The target is a CheY-like chemotaxis protein from Thermonema, or possibly one domain of it. The site is a largely helical surface where acidic side chains lie beside nonpolar ones, and the binder is a nanobody. All structures and binding effects described here come from computation, and none is an experimental measurement.

Target sequence: MSSFPLYCLIDDDEISNLISATIIQKVTNAQVVTFTRASEALEYLQHTERLPDAIFLDINMPEMNGWEFLEALETLPDAIKDMLQIYMLSSSIDIEDQRKAETYKRVKGYIAKPLSPDKMMTTVASS

Starting nanobody: QVQLQESGGGLVQAGGSLRLSCAASGNTSIITSMGWYRQAPGKEREFVAAIYGAGRKGYADSVKGRFTISRDNAKNTVYLQMNSLKPEDTAVYYCASNAGEYWGQGTQVTVSS

Folding the sequences together gives this model.
């Protein structure tokens, strides 16, 4: 079993996922798994043997947006949802999005894109 | 702009059933999910059930096994079948889309003992 962190990126933009994963891997020893569809990430969480230590979640996605993902997550078994920590990772500068994120207990922070080494170090240090 | 209109609320005895409907109109192409929240007097609004674009359904623990959400895409309408109703289910039920981006006016459900 690896003792390295496992992070999950959920963003419909494959380039954004690649950039964020590269930054995470440069700053940490983490393994990174990515999804371009929030519905697929939910299925992964229900079937994976190892839950991610944190999820970085985009807001604006087709099919299932970030808010819908957070809503659906609360319908999963306690064994899954109680183990998850979520950071919004979004290009949205809308203050209403930031306020909405604060209403979710599992959301630990709101990170404006692009992810950077400094932002990632701040995120891991605050745990 | 999306408009949501609930119907089907009312008074029912404990153990009974009701079916709520929510019809969406306006720019319905931007709707990615529809669902239900409820608010009892003096309590915070809470999630009840939703159906998402790929057909996935989610339910709050308090209603699992008693409530069923369904969708009629031709009518842009979702339904909440509420069975085995309890006095604790008494609340104003709100239709919502896209995890609370758009809201209906609410419909009262009262479950008497």

Residues are numbered sequentially along each chain, with no antibody scheme. At the start, the nanobody's CDR1 meets target Glu63 and Glu68, CDR2 reaches from Leu42 to Ala72, and Ala99 of CDR3 rests on Trp67, Glu68 and Glu71. Framework residues touch target Glu71 and Thr75. Each mutant is made from, and compared with, the best design so far, called the working design.

What happens with aspartate in place of Tyr52? This CDR2 tyrosine packs against target Met64, Glu68 and Ala72, and hydrogen bonds to Glu71 and the Ala72 backbone.

Prediction: Computed affinity falls sharply, and the mutant has no reliable docked position. Aspartate probably cannot fill the ring's space, and it would bring negative charge toward the target's glutamates.

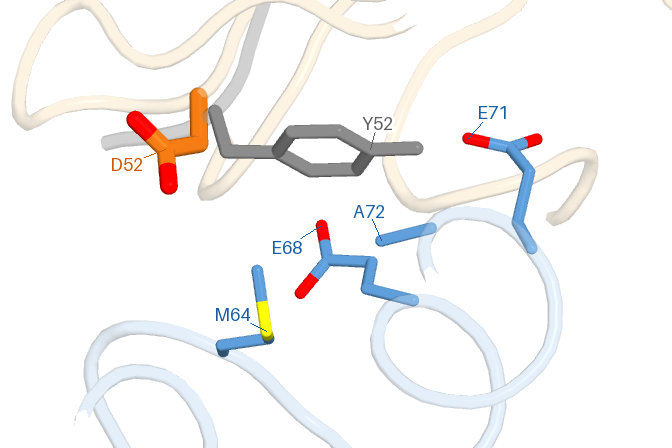
Aspartate in place of Tyr52, overlaid on the earlier pose near Met64, Glu68, Glu71 and Ala72, with the old side chain gray, the new one orange and target residues blue. These views use one predicted model apiece and draw its polar contacts as dashes; the text goes by what most predictions agree on, which may be fewer bonds.

How does the nanobody fare with serine in place of Thr32 and tyrosine in place of Arg56? Thr32, in CDR1, lies against target Glu63 and hydrogen bonds to Glu68. Arg56, in CDR2, lies against Leu42 and hydrogen bonds to Gln46.

Prediction: The mutant is far inferior by the score. Ser32 keeps the Glu68 bond but loses the Glu63 packing, while binder Ala54 now packs there. Tyr56 covers Leu42 and Ala72 and bonds to Thr75 instead of Gln46. These contacts do not readily explain so large a loss, and neither change can be singled out.

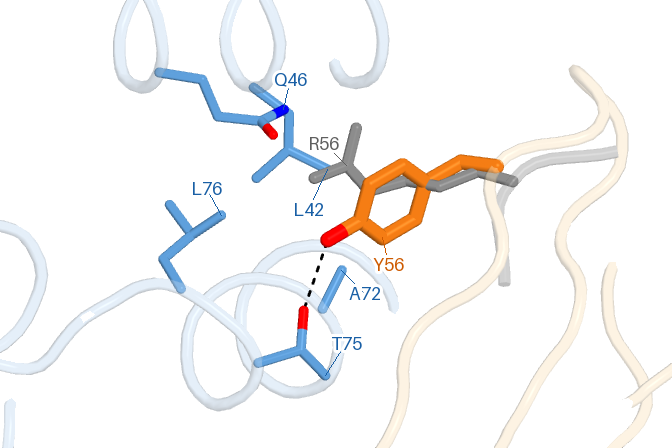
Tyrosine in place of Arg56, with target Leu42, Gln46, Ala72, Thr75 and Leu76.

What does proline in place of Gly58 do? This CDR2 glycine only grazes target Thr75.

Prediction: The nanobody is expected to bind much more weakly. It docks differently, with Pro58 against target Glu63. The original arrangement may need the small size or backbone freedom of glycine.

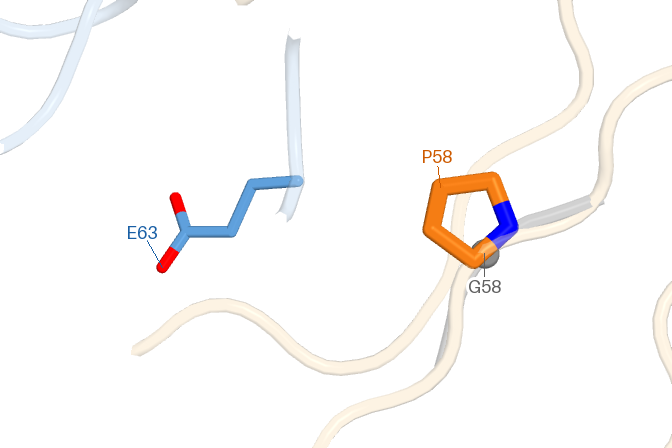
Proline in place of Gly58 beside target Glu63, with the old binder overlaid on the new pose.

What follows from histidine in place of Ser33 and leucine in place of Tyr52? Ser33, in CDR1, presses against target Glu68 and hydrogen bonds to it, including through backbone. Tyr52 spans Met64, Glu68, Glu71 and Ala72.

Prediction: The pair is predicted to destabilize the complex severely, leaving no dependable pose. Histidine may crowd Glu68, and leucine lacks tyrosine's hydroxyl, but their effects cannot be separated.

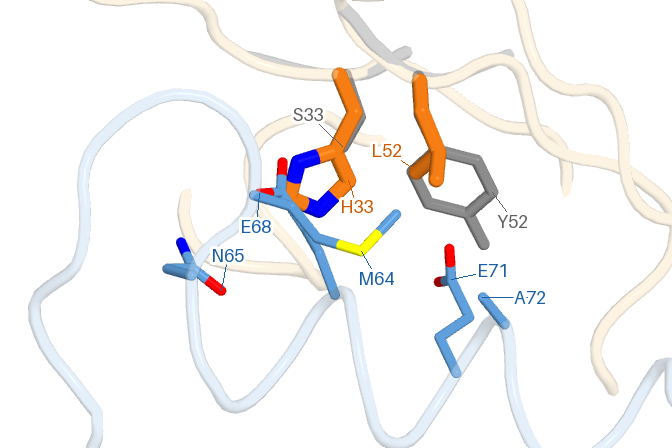
Histidine in place of Ser33 and leucine in place of Tyr52, overlaid on the earlier pose near target Met64, Asn65, Glu68, Glu71 and Ala72.

What is the effect of valine in place of Tyr52 and leucine in place of Ala99? The tyrosine both packs and hydrogen bonds around target Glu71 and Ala72, while the alanine sits against Trp67, Glu68 and Glu71.

Prediction: Modelled affinity drops steeply, and the binder cannot be placed with confidence. Valine could leave a gap, leucine could overfill a snug spot, or both.

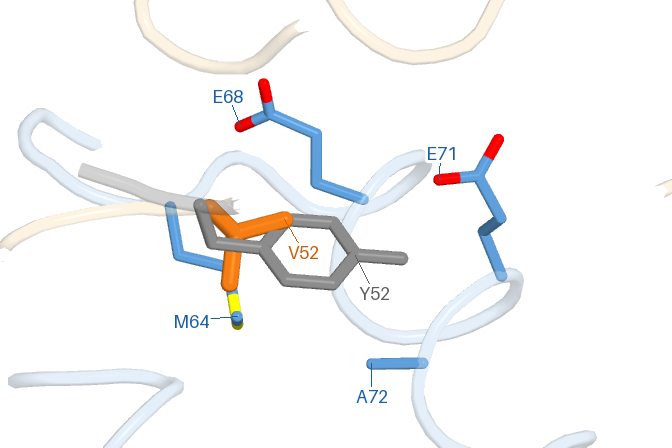
Valine in place of Tyr52, overlaid on the earlier pose near target Met64, Glu68, Glu71 and Ala72.

What about valine in place of Ala50 and phenylalanine in place of Tyr52? Ala50, in CDR2, brushes target Glu71, to which Tyr52 hydrogen bonds.

Prediction: By the score this mutant is greatly inferior, and its docking is uncertain. Phenylalanine keeps the ring without the hydroxyl, which suggests that the hydrogen bonds matter, although the extra bulk of Val50 could also be responsible.

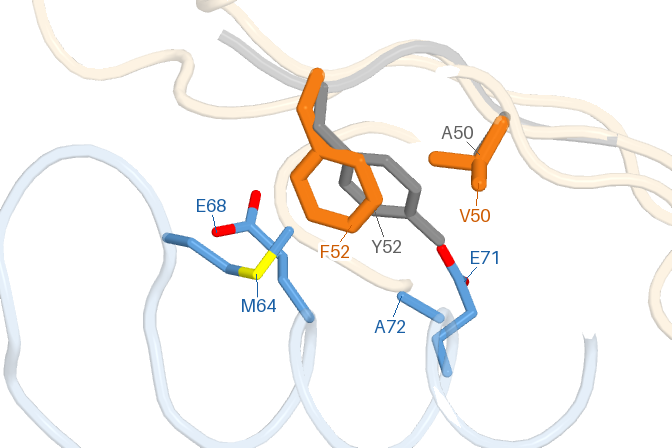
Valine in place of Ala50 and phenylalanine in place of Tyr52, overlaid on the earlier pose near target Met64, Glu68, Glu71 and Ala72.

How does the complex respond to phenylalanine in place of Arg56 and leucine in place of Tyr59? Arg56 contacts target Leu42 and Gln46, and Tyr59, also in CDR2, scarcely reaches Thr75.

Prediction: The mutant is predicted to bind more tightly and becomes the working design, with both changes carried forward. Phe56 gives up the Gln46 bond and packs against Leu42, Ala72 and Leu76, while Leu59 remains marginal at Thr75. A nonpolar ring on a nonpolar patch is a plausible reason, though neither change is tested alone.

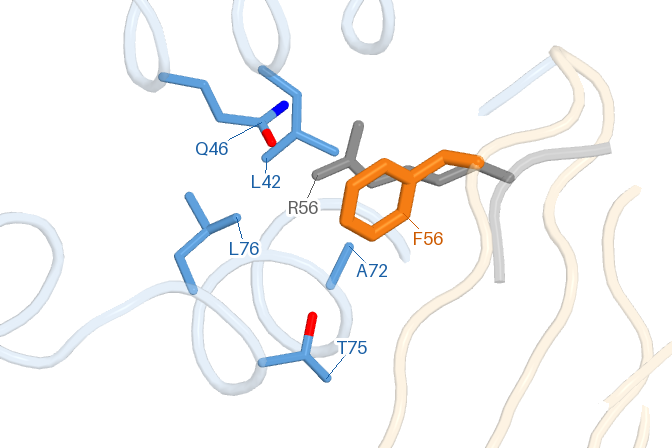
Phenylalanine in place of Arg56, with target Leu42, Gln46, Ala72, Thr75 and Leu76.

What comes of valine in place of Ala54 and aspartate in place of Asn98? Ala54, in CDR2, lightly touches target Ser39 and Glu63. Asn98, in CDR3, skims Glu68.

Prediction: Predicted affinity falls a long way. Val54 packs more fully against Ser39 and Glu63, but Asp98 puts a negative charge near Glu68. Repulsion is a likely contributor, though this pair cannot show which change is at fault.

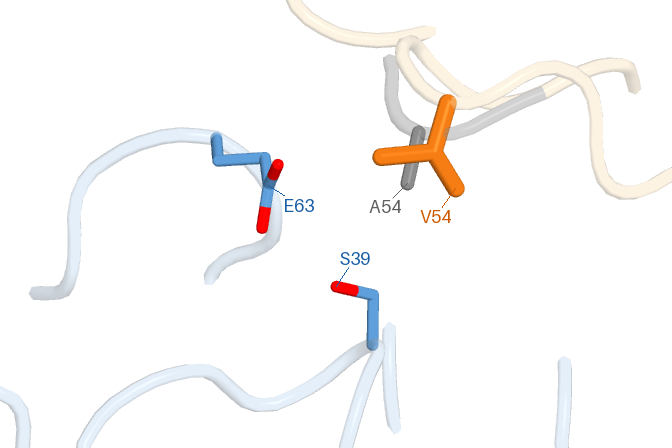
Valine in place of Ala54, with target Ser39 and Glu63.

What happens with threonine in place of Gly58, which makes only faint contact with target Thr75?

Prediction: The change is predicted to destabilize the complex greatly, and no trustworthy pose emerges. Since proline also does badly here, the position seems to need glycine's compactness or flexibility despite its slight contact.

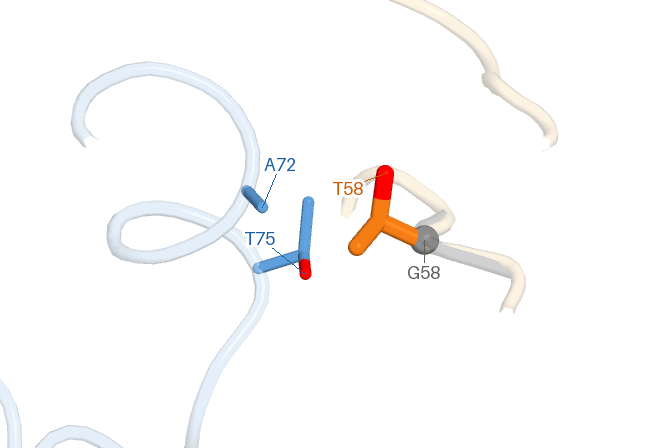
Threonine in place of Gly58, overlaid on the earlier pose near target Ala72 and Thr75.

How does aspartate in place of Thr32 fare? The threonine rests on target Glu63 and hydrogen bonds to Glu68.

Prediction: This mutant is expected to bind more weakly. Asp32 still packs on Glu63, but the bond to Glu68 is gone. Swapping a hydrogen bond donor for a like charge probably accounts for the decline.

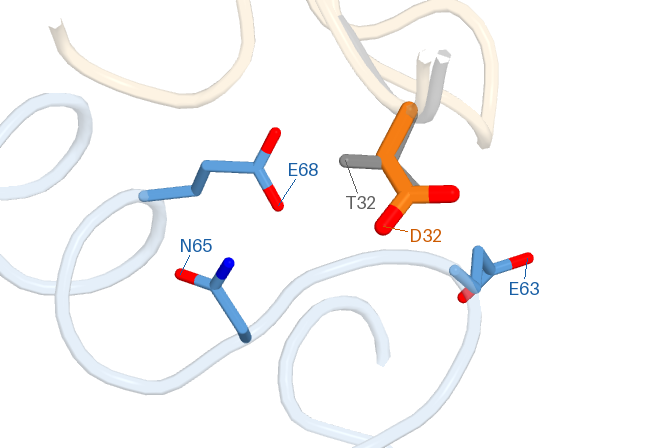
Aspartate in place of Thr32, with target Glu63, Asn65 and Glu68.

What does aspartate in place of Tyr52 do now that the binder carries Phe56 and Leu59? In this design the tyrosine packs against target Met64, Glu68 and Ala72 and hydrogen bonds to Glu71.

Prediction: Computed affinity again plunges, with no credible docking. The newer residues evidently cannot offset trading the ring for a short acid on an acidic surface.

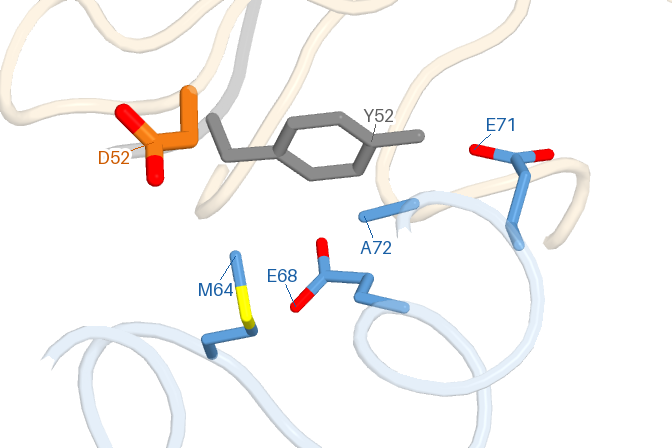
Aspartate in place of Tyr52, overlaid on the earlier pose near target Met64, Glu68, Glu71 and Ala72.

What is the effect of serine in place of Gly53? This CDR2 glycine just grazes target Glu63.

Prediction: Predicted affinity rises, and the mutant becomes the working design. Ser53 hydrogen bonds to the Glu63 backbone, and neighboring Tyr52 recovers its bond to the Ala72 backbone, which the previous working design lacks. A small polar residue probably helps seat the loop without crowding it.

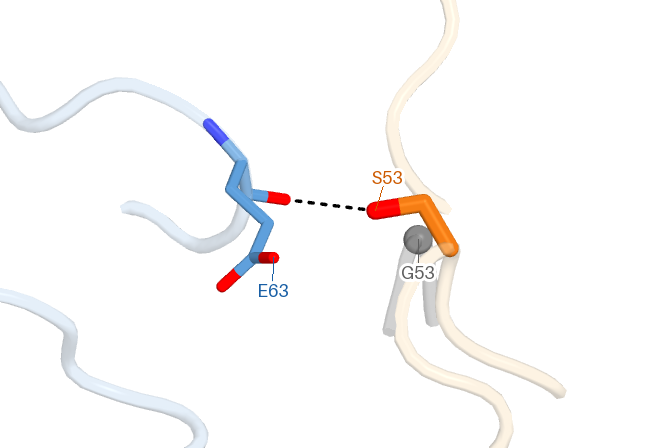
Serine in place of Gly53, with target Glu63.

What follows from serine in place of Ala54 and tyrosine in place of Phe56? Ala54 brushes target Ser39 and Glu63, and Phe56 covers Leu42, Ala72 and Leu76.

Prediction: The mutant is far inferior by the score and finds no convincing pose. Each change adds a hydroxyl, which at position 56 may be awkward beside nonpolar residues. Both mutants containing Tyr56 do poorly, but each has a second change, so the cause stays open.

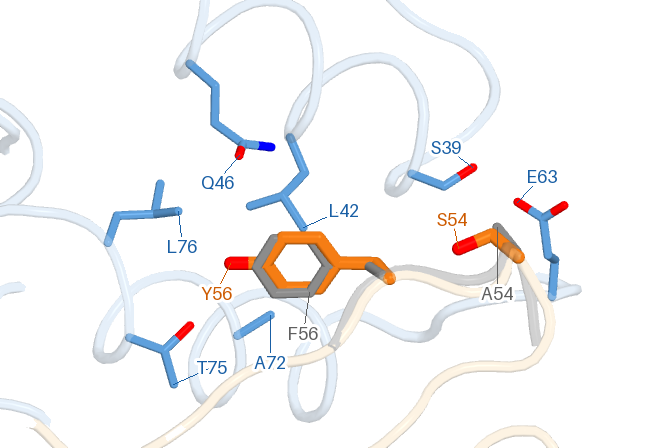
Serine in place of Ala54 and tyrosine in place of Phe56, overlaid on the earlier pose near target Ser39, Leu42, Gln46, Glu63, Ala72, Thr75 and Leu76.

What about lysine in place of Ser53 and glutamine in place of Phe56? The serine bonds to the target's Glu63 backbone, and the ring lies on Leu42, Ala72 and Leu76.

Prediction: Weaker binding is predicted. Lys53 merely brushes Glu63, forming no salt bridge despite its opposite charge, and Gln56 only skims Ser39, Leu42 and Met64. The lost hydrogen bond and the lost packing may both contribute.

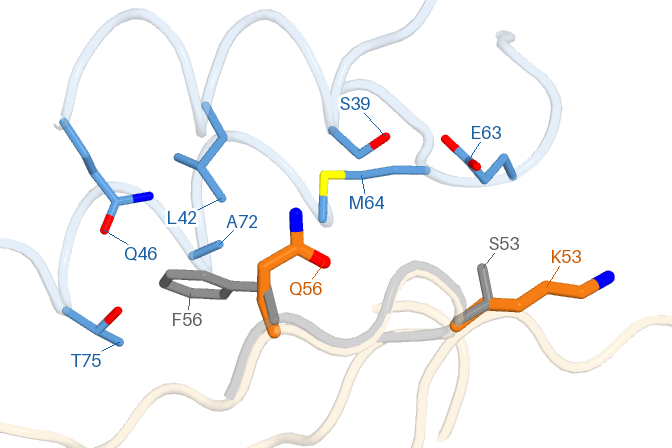
Lysine in place of Ser53 and glutamine in place of Phe56, with target Ser39, Leu42, Gln46, Glu63, Met64, Ala72 and Thr75.

What does aspartate in place of Asn98 do by itself? The asparagine makes only glancing contact with target Glu68.

Prediction: The change is predicted to destabilize the complex strongly. Asp98 sits close to Glu68, and since asparagine and aspartate are nearly the same shape, repulsion is the likely cause. This change could be enough to explain the earlier loss alongside Val54.

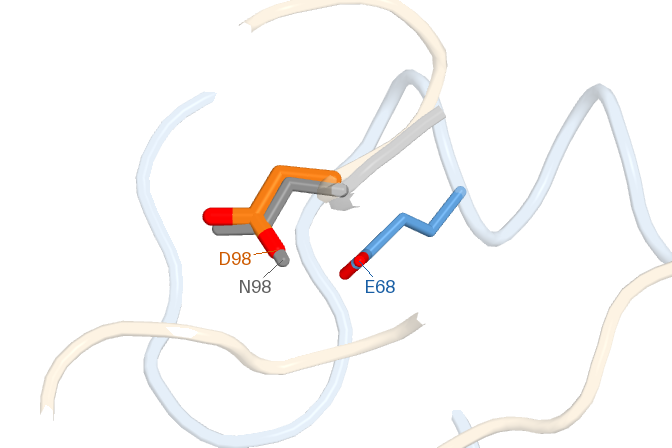
Aspartate in place of Asn98, with target Glu68.

How does the nanobody fare with phenylalanine in place of Ser33 and histidine in place of Tyr52? Ser33 hydrogen bonds to target Glu68, while Tyr52 packs on Met64, Glu68 and Ala72 and bonds to Glu71 and the Ala72 backbone.

Prediction: Much weaker binding is expected, with no well-defined pose. Phenylalanine may be too bulky beside Glu68, and histidine may fall short of tyrosine's partners. Either could be the cause.

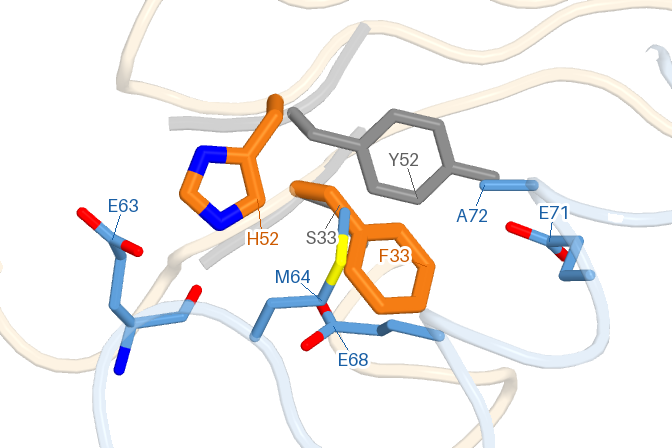
Phenylalanine in place of Ser33 and histidine in place of Tyr52, overlaid on the earlier pose near target Glu63, Met64, Glu68, Glu71 and Ala72.

The best design overall has serine in place of Gly53, phenylalanine in place of Arg56 and leucine in place of Tyr59. It is predicted to bind more tightly than the starting nanobody, and its interface is modelled with confidence.

Final nanobody: QVQLQESGGGLVQAGGSLRLSCAASGNTSIITSMGWYRQAPGKEREFVAAIYSAGFKGLADSVKGRFTISRDNAKNTVYLQMNSLKPEDTAVYYCASNAGEYWGQGTQVTVSS

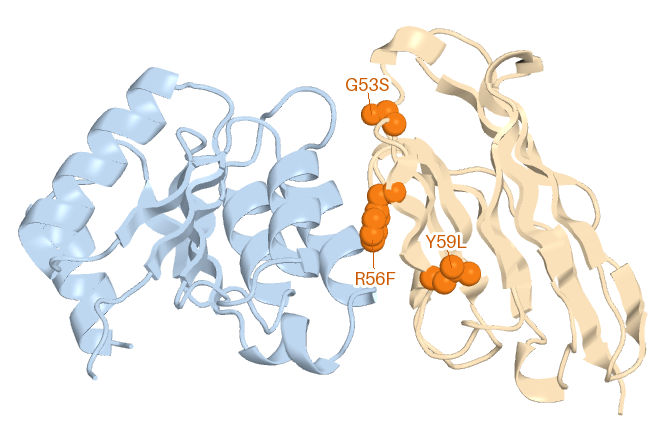
The whole final complex, with the target pale blue, the binder pale orange and the side chains that differ from the start as orange spheres.

Against this target, the predictions favor neutral hydrogen bond donors facing the glutamates and a nonpolar ring on the adjoining patch. On the binder, that means Thr32 and Ser33 at target Glu68, and Tyr52 packing on Met64, Glu68 and Ala72 while bonding to Glu71. A small serine at 53 reaches the target's Glu63 backbone, and phenylalanine at 56, introduced together with Leu59, covers Leu42, Ala72 and Leu76.

Binder Ala99 completes the interface against target Trp67 and Glu68. The framework contributes through residues that are never varied: Tyr37 at target Glu71, Phe47 at Glu71 and Thr75, Lys64 at the Thr75 backbone, and Asp61, which forms a salt bridge with Lys81 despite lying near Asp78.

The predictions argue against acidic side chains at binder positions 32, 52 and 98, and against replacing Tyr52 or Gly58. Bulkier residues at 33, 50 and 99 also look risky, although they appear only alongside changes to Tyr52.